The target is an acyl-CoA dehydrogenase family protein from Gammaproteobacteria.

Target sequence: ISAVSVGAAERMLDDALRYAVERKQFGQPIASFQLIQAMLADSKAEIYAAKCMVLDAARRRDQGENISTEASCSKMFATEMCGRVADRCVQIH

Starting minibinder sequence: SRFLAEAKRRKEAYKREAKRSPEAEYHFGKAERIFNRMIRKAEEEEREQAGDHSEEARREEEHARRLLNQLLFLMLIIIVLFVHN

Predicted complex (target, then binder):
């Protein structure tokens, strides 16, 4: 489930990036404004971190480890991360 | 628009499901606030672009629809994670 959350956030960020490159304000794409760039970069970093957590938990499970704690951490972080990414995407639109 | 009305109906259905779990209701509430903001933005854009059939207006509508669909999907994920798990 946590992997599905990461995927949803990735799609939202991808759509926001495409919008920012296509949408123009003051004669230039809004992707060129530092505030927009910061929101996109923060979102990318948080998605990457959540992806690493999910993949690490999956690798440990495949190796036979008990991952109850890792699964719980991934669930909480990915869910809250998706909310932050979604909020930034709406601000960019 | 018909899409926005349907999106609101689906969100209300998910809201009823989220009430089954306090954890689900907590996370859903945050997602709902974001969804409602996007709905208001989309409604304002429709009014501002009424009758505009340009490629830019169409692409704006497509971006808004994709984001709203992703927000609905996030709400469904929250229900699966905290109500049905």
């Amino acid at each position: 489930i946590s992997a599905v959350s990461v995927g949803a956030a990735e799609r939202m960020l991808d759509d926001a990036l495409r919008y920012a490159v296509e949408r123009k304000q003051f004669g230039q794409p809004i992707a060129s404004f530092q505030l927009i760039q910061a929101m996109l970069a923060d979102s990318k970093a948080e998605i990457y971190a959540a992806k690493c957590m999910v993949l690490d938990a999956a690798r440990r499970r495949d190796q036979g480890e008990n991952i109850s704690t890792e699964a719980s951490c991934s669930k909480m972080f990915a869910t809250e991360m998706c909310g932050r990414v979604a909020d930034r995407c709406v601000q960019i639109h | 628009s018909r899409f926005l009305a349907e999106a609101k109906r689906r969100k209300e259905a998910y809201k009823r499901e989220a009430k089954r779990s306090p954890e689900a209701e907590y996370h859903f509430g945050k997602a709902e606030r974001i969804f409602n903001r996007m709905i208001r933005k989309a409604e304002e854009e429709e009014r501002e672009q009424a009758g505009d059939h340009s490629e830019e207006a169409r692409r704006e509508e497509e971006h808004a629809r994709r984001l709203l669909n992703q927000l609905l999907f996030l709400m469904l994920i929250i229900i699966v994670l905290f109500v049905h798990n």

All structures and outcomes described here come from computation, and none has been measured in the laboratory.

## Mutant 1: R37Y and R66K

Q: Binder Arg37 forms a salt bridge with target Asp87 and rests against Val90, while binder Arg66 pairs with target Asp15. What happens with R37Y and R66K?

A: The pair is predicted to be harmful, and no reliable binding arrangement emerges. Tyrosine cannot keep a salt bridge as lysine might, but either edit could be responsible.

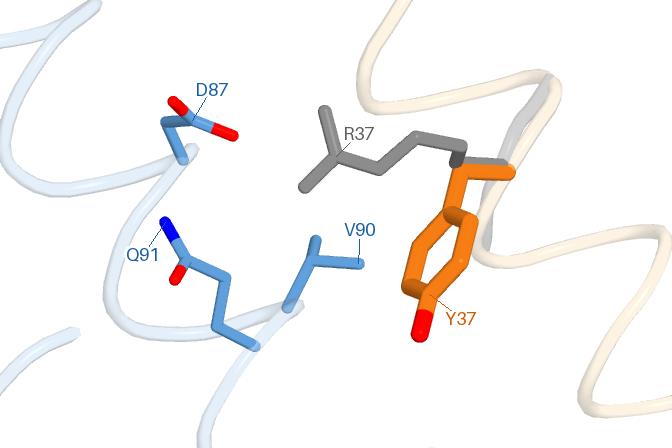
R37Y overlaid on the earlier pose, with the old side chain gray, the new one orange and target Asp87, Val90 and Gln91 blue. Only one of the repeated predictions is pictured each time, with dashes for its possible hydrogen bonds; a bond that most other predictions lack is treated as absent in the text.

## Mutant 2: I34K and H63N

Q: Binder Ile34 lies against target Ala86, Asp87 and Val90. Binder His63 touches target Arg18 and Tyr19 and hydrogen-bonds to Glu22. How do I34K and H63N fare?

A: They are predicted to be harmful, leaving the binder's placement uncertain. Lysine may dislike the partly nonpolar patch, or asparagine may cover Tyr19 poorly.

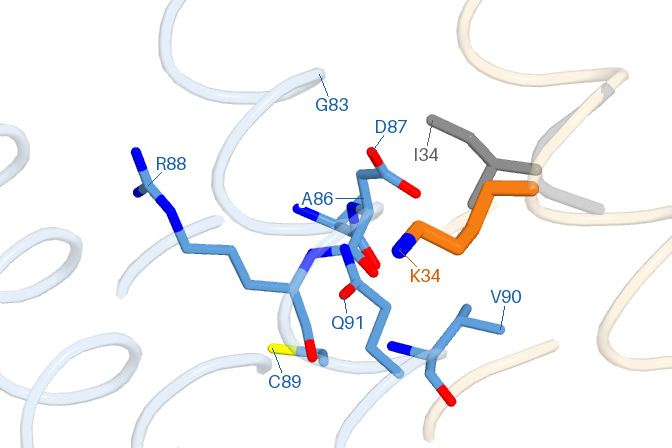
I34K overlaid on the earlier pose, near target Ala86, Asp87 and Val90.

## Mutant 3: L67Y and I77Y

Q: On the binder's third helix, Leu67 meets target Met12, Cys89 and Val90, and Ile77 meets target Val4. Is there room for L67Y and I77Y?

A: The prediction is that they are harmful. With no dependable model of the complex, crowding by either ring is only a guess.

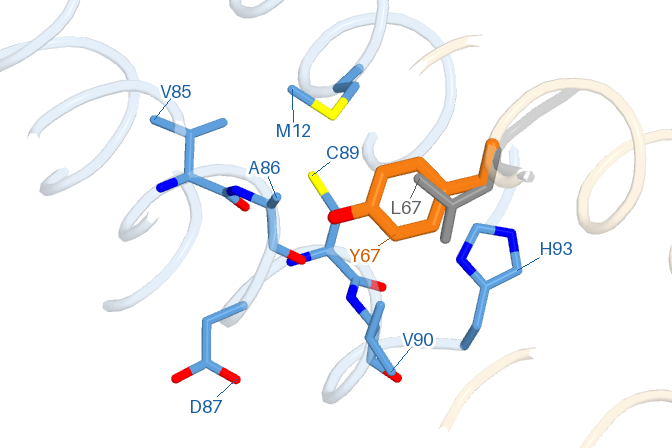
L67Y overlaid on the earlier pose, near target Met12, Cys89 and Val90.

## Mutant 4: L81G

Q: Binder Leu81, late in the third helix, touches target Ile1 and Lys75. What does removing its side chain with L81G do?

A: This edit is predicted to be helpful and enters the running best. The backbone of Gly81 hydrogen-bonds to target Lys75, probably because the lysine can now approach the main chain.

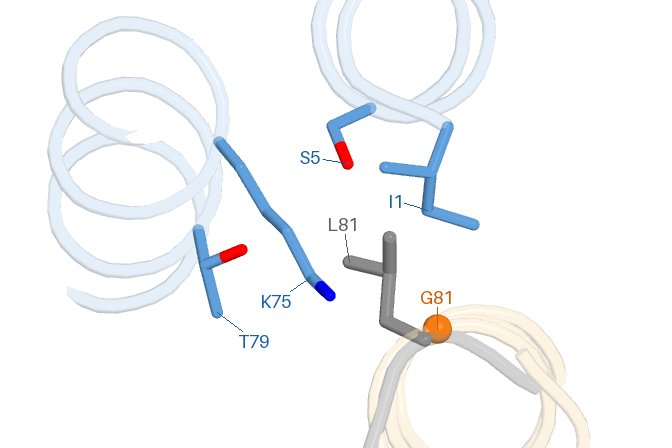
L81G beside target Ile1 and Lys75.

## Mutant 5: R37I

Q: On the binder's second helix, Arg37 engages both the charge and the backbone of target Asp87 and touches Val90. Can R37I take over?

A: It is predicted to be very harmful, and the binder finds no convincing position. Isoleucine, like tyrosine earlier, lacks the positive charge that Asp87 seems to call for.

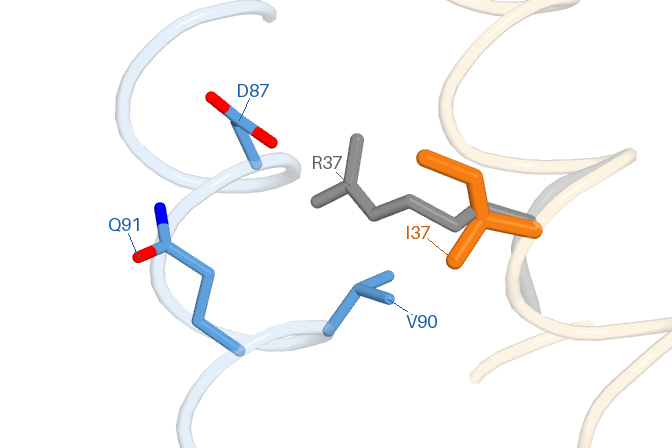
R37I overlaid on the earlier pose, near target Asp87 and Val90.

## Mutant 6: L67Y and V80L

Q: Binder Leu67 now contacts target Cys89, Val90 and His93, and binder Val80 contacts target Ile1. What follows from L67Y with V80L?

A: Together they are predicted to be very harmful, and their contacts cannot be assigned. Tyr67 recurs in a losing pair, which casts suspicion on it without isolating it.

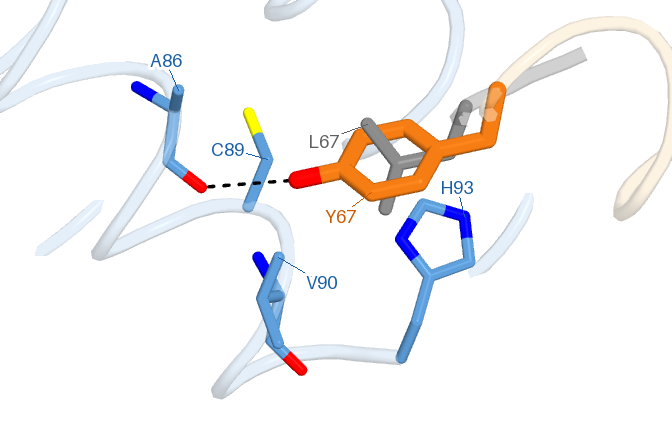
L67Y beside target Cys89, Val90 and His93.

## Mutant 7: L67H and G81L

Q: L67H changes the same leucine, while G81L restores leucine where the binder's backbone bonds to target Lys75. What should we expect?

A: A very harmful effect is predicted, with no trustworthy complex. Undoing L81G probably explains part of it, and polar histidine may suit target Cys89 and Val90 less well than leucine.

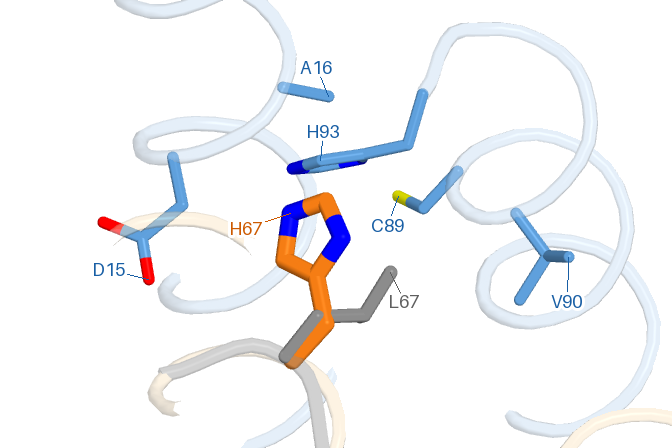
L67H overlaid on the earlier pose, near target Cys89, Val90 and His93.

## Mutant 8: H63E

Q: Binder His63 leans on target Tyr19 and hydrogen-bonds to Glu22. How does H63E compare?

A: Glutamate is predicted to be very harmful here. The docking is unresolved, but repulsion from nearby target Asp15 and Glu22 is plausible.

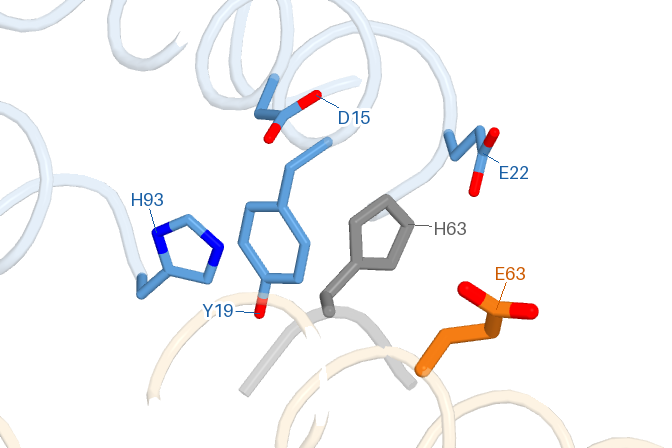
H63E overlaid on the earlier pose, near target Asp15, Tyr19 and Glu22.

## Mutant 9: N85F

Q: Asn85, in the loop ending the binder, has no lasting contact with the target. Does N85F matter?

A: Yes, it is predicted to be very harmful, and the binder no longer has a clear placement. The contacts do not explain why.

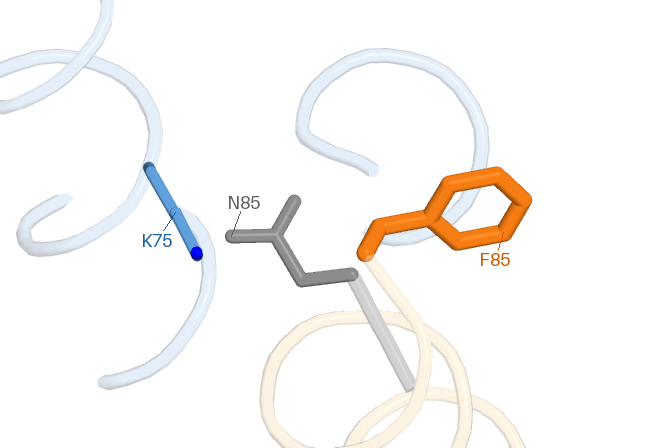
N85F shown with target Lys75.

## Mutant 10: H27E

Q: His27, on the binder's second helix, sits against target Met76 and Thr79. What does H27E bring?

A: The edit is predicted to be harmful. Glu27 lies close to target Glu80, and their repulsion apparently outweighs a new salt bridge from binder Lys30 to that same residue.

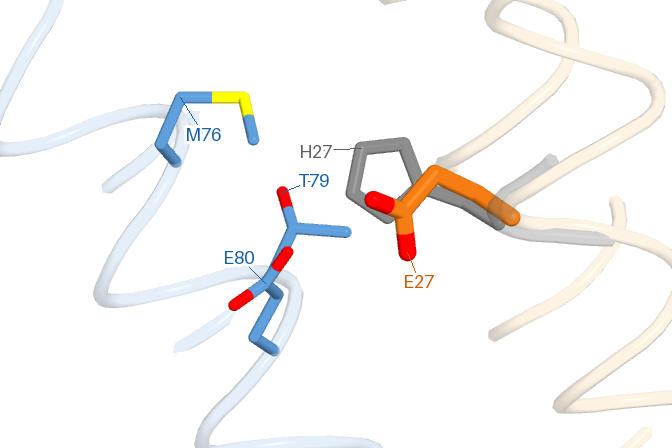
H27E beside target Met76, Thr79 and Glu80.

## Mutant 11: H63Y

Q: Suppose binder His63, beside target Tyr19 and Glu22, stays aromatic through H63Y. What then?

A: Tyrosine is predicted to be very harmful. It touches target Asp15, Ala16, Tyr19 and His93 and hydrogen-bonds to the Cys89 backbone, but the Glu22 bond goes, and binder Leu67 loses target His93. Given the asparagine and glutamate mutants too, histidine's particular size and polarity seem to fit best.

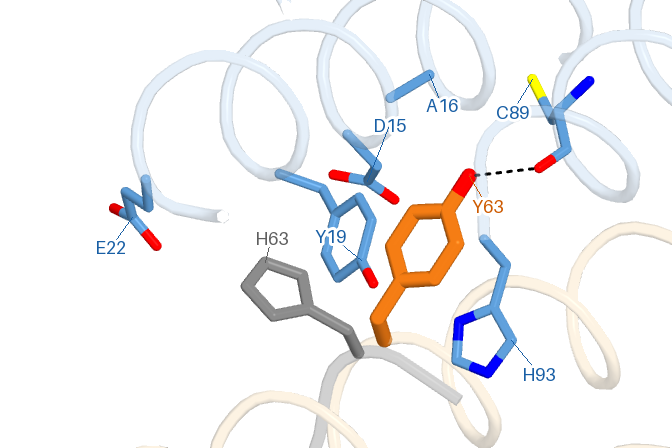
H63Y among target Asp15, Tyr19, Cys89 and His93.

## Mutant 12: K30R

Q: Binder Lys30, on the second helix, only grazes target Glu80. What comes of K30R, which keeps the charge?

A: The swap is predicted to be harmful. Arg30 reaches target Glu80 but also nears target Arg84, which may repel it. Binder Arg37 also loses target Val90, and binder Phe82 loses target Met76.

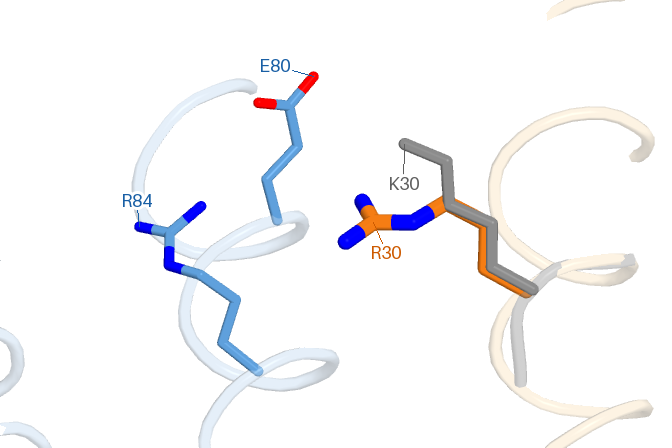
K30R beside target Glu80 and Arg84.

## Mutant 13: F73E and L74F

Q: On the binder's third helix, Phe73 covers target Val4 and Ala8, and Leu74 touches target Cys82. Where do F73E and L74F lead?

A: They are predicted to be helpful, and both join Gly81 in the running best. Glu73 forms a salt bridge with target Arg11. Phe74 spans target Cys82 and Gly83, while binder Ile34 loses touch with that glycine. The gain could come from the charge pair, from a ring filling the space glycine leaves, or from both.

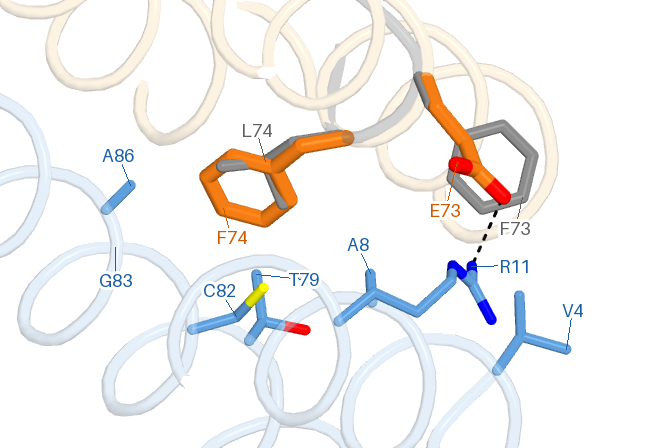
F73E and L74F with target Val4, Ala8, Arg11, Cys82 and Gly83.

## Mutant 14: I34V and R66E

Q: Binder Ile34 contacts target Ala86, Asp87 and Val90. Binder Arg66 pairs with target Asp15 but lies near target Arg18. How do I34V and R66E shift the balance?

A: The combination is predicted to be very harmful. Val34 keeps those contacts, so the likelier cause is Glu66 facing the like charge of Asp15. Binder Gln70 also loses its hydrogen bond to Asp15, and binder Glu60 trades target Tyr19 for a salt bridge with target Arg23.

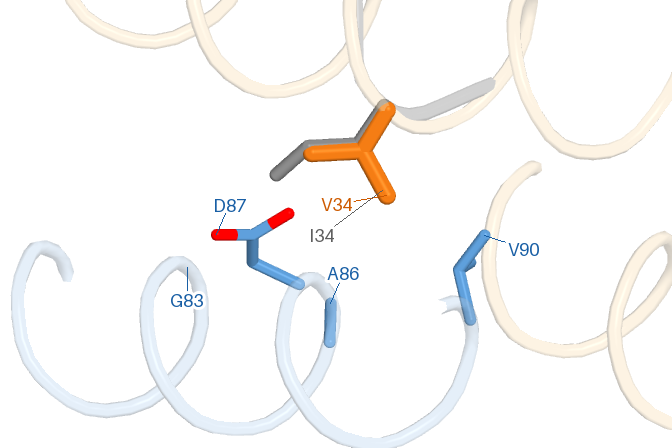
I34V beside target Ala86, Asp87 and Val90.

## Mutant 15: Y14L and E60D

Q: Tyr14, on the binder's first helix, makes no consistent target contact, while binder Glu60 touches and hydrogen-bonds to target Tyr19. What about Y14L with E60D?

A: Predicted to be helpful, both edits pass into the running best. Leu14 stays out of the interface, and Asp60 keeps Tyr19 while adding a salt bridge to target Arg23. Binder Lys41 and Glu45 gain contacts with target His93 as binder Leu67 leaves it, and binder His63 releases target Arg18 and Glu22. The shorter acid may fit better, although Y14L could also contribute.

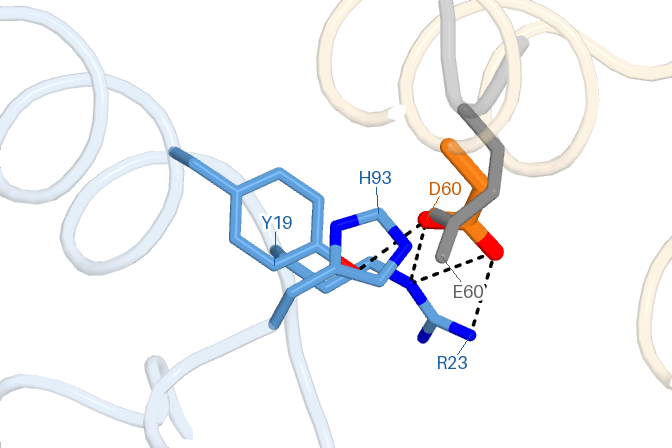
E60D with target Tyr19, Arg23 and His93.

## Mutant 16: M38Y and I77F

Q: Binder Met38 lies against target Val90 and His93, and binder Ile77 against target Val4. How do the rings of M38Y and I77F perform?

A: They are predicted to be very harmful. Phe77 adds target Ala8, but Tyr38 holds only Val90. Binder Lys41 loses its bond to the Val90 backbone and its packing against His93, and binder Glu45 loses its bond to His93. This disruption may outweigh the return of binder His63 to target Glu22 and of binder Leu67 to target His93, though neither edit is tested alone.

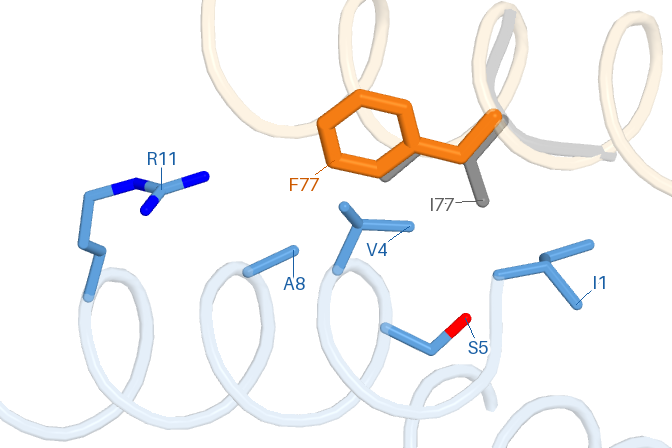
I77F beside target Val4 and Ala8.

## What the target wants

The best design overall is mutant 15, which carries Y14L, E60D, F73E, L74F and L81G and is predicted to be far better than the start.

Final sequence: SRFLAEAKRRKEALKREAKRSPEAEYHFGKAERIFNRMIRKAEEEEREQAGDHSEEARRDEEHARRLLNQLLEFMLIIIVGFVHN

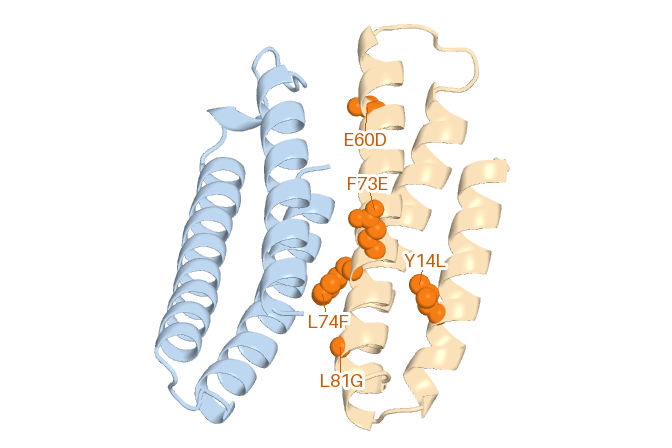
The final complex, with the target pale blue, the binder pale orange and side chains that differ from the start as orange spheres.

The predictions favor matched charges along the binder's second and third helices. Positive side chains at binder positions 30, 37, 59 and 66 meet target Glu80, Asp87, Glu22 and Asp15, respectively, with the clearest evidence for Arg37. Acids at 56 and 60 meet target Arg23, and one at 73 meets target Arg11.

Between these, they favor nonaromatic, nonpolar side chains at binder positions 34, 38 and 67 around target Val90, histidine at 63 against target Tyr19, phenylalanine at 74 over target Gly83, and glycine at 81 beside target Lys75. Several of these preferences rest on paired edits.

They disfavor acids at binder positions 27, 63 and 66, arginine at 30, tyrosine at 63 and phenylalanine at 85. Rings at 38, 67 and 77 also look best avoided, although each appears only alongside another edit.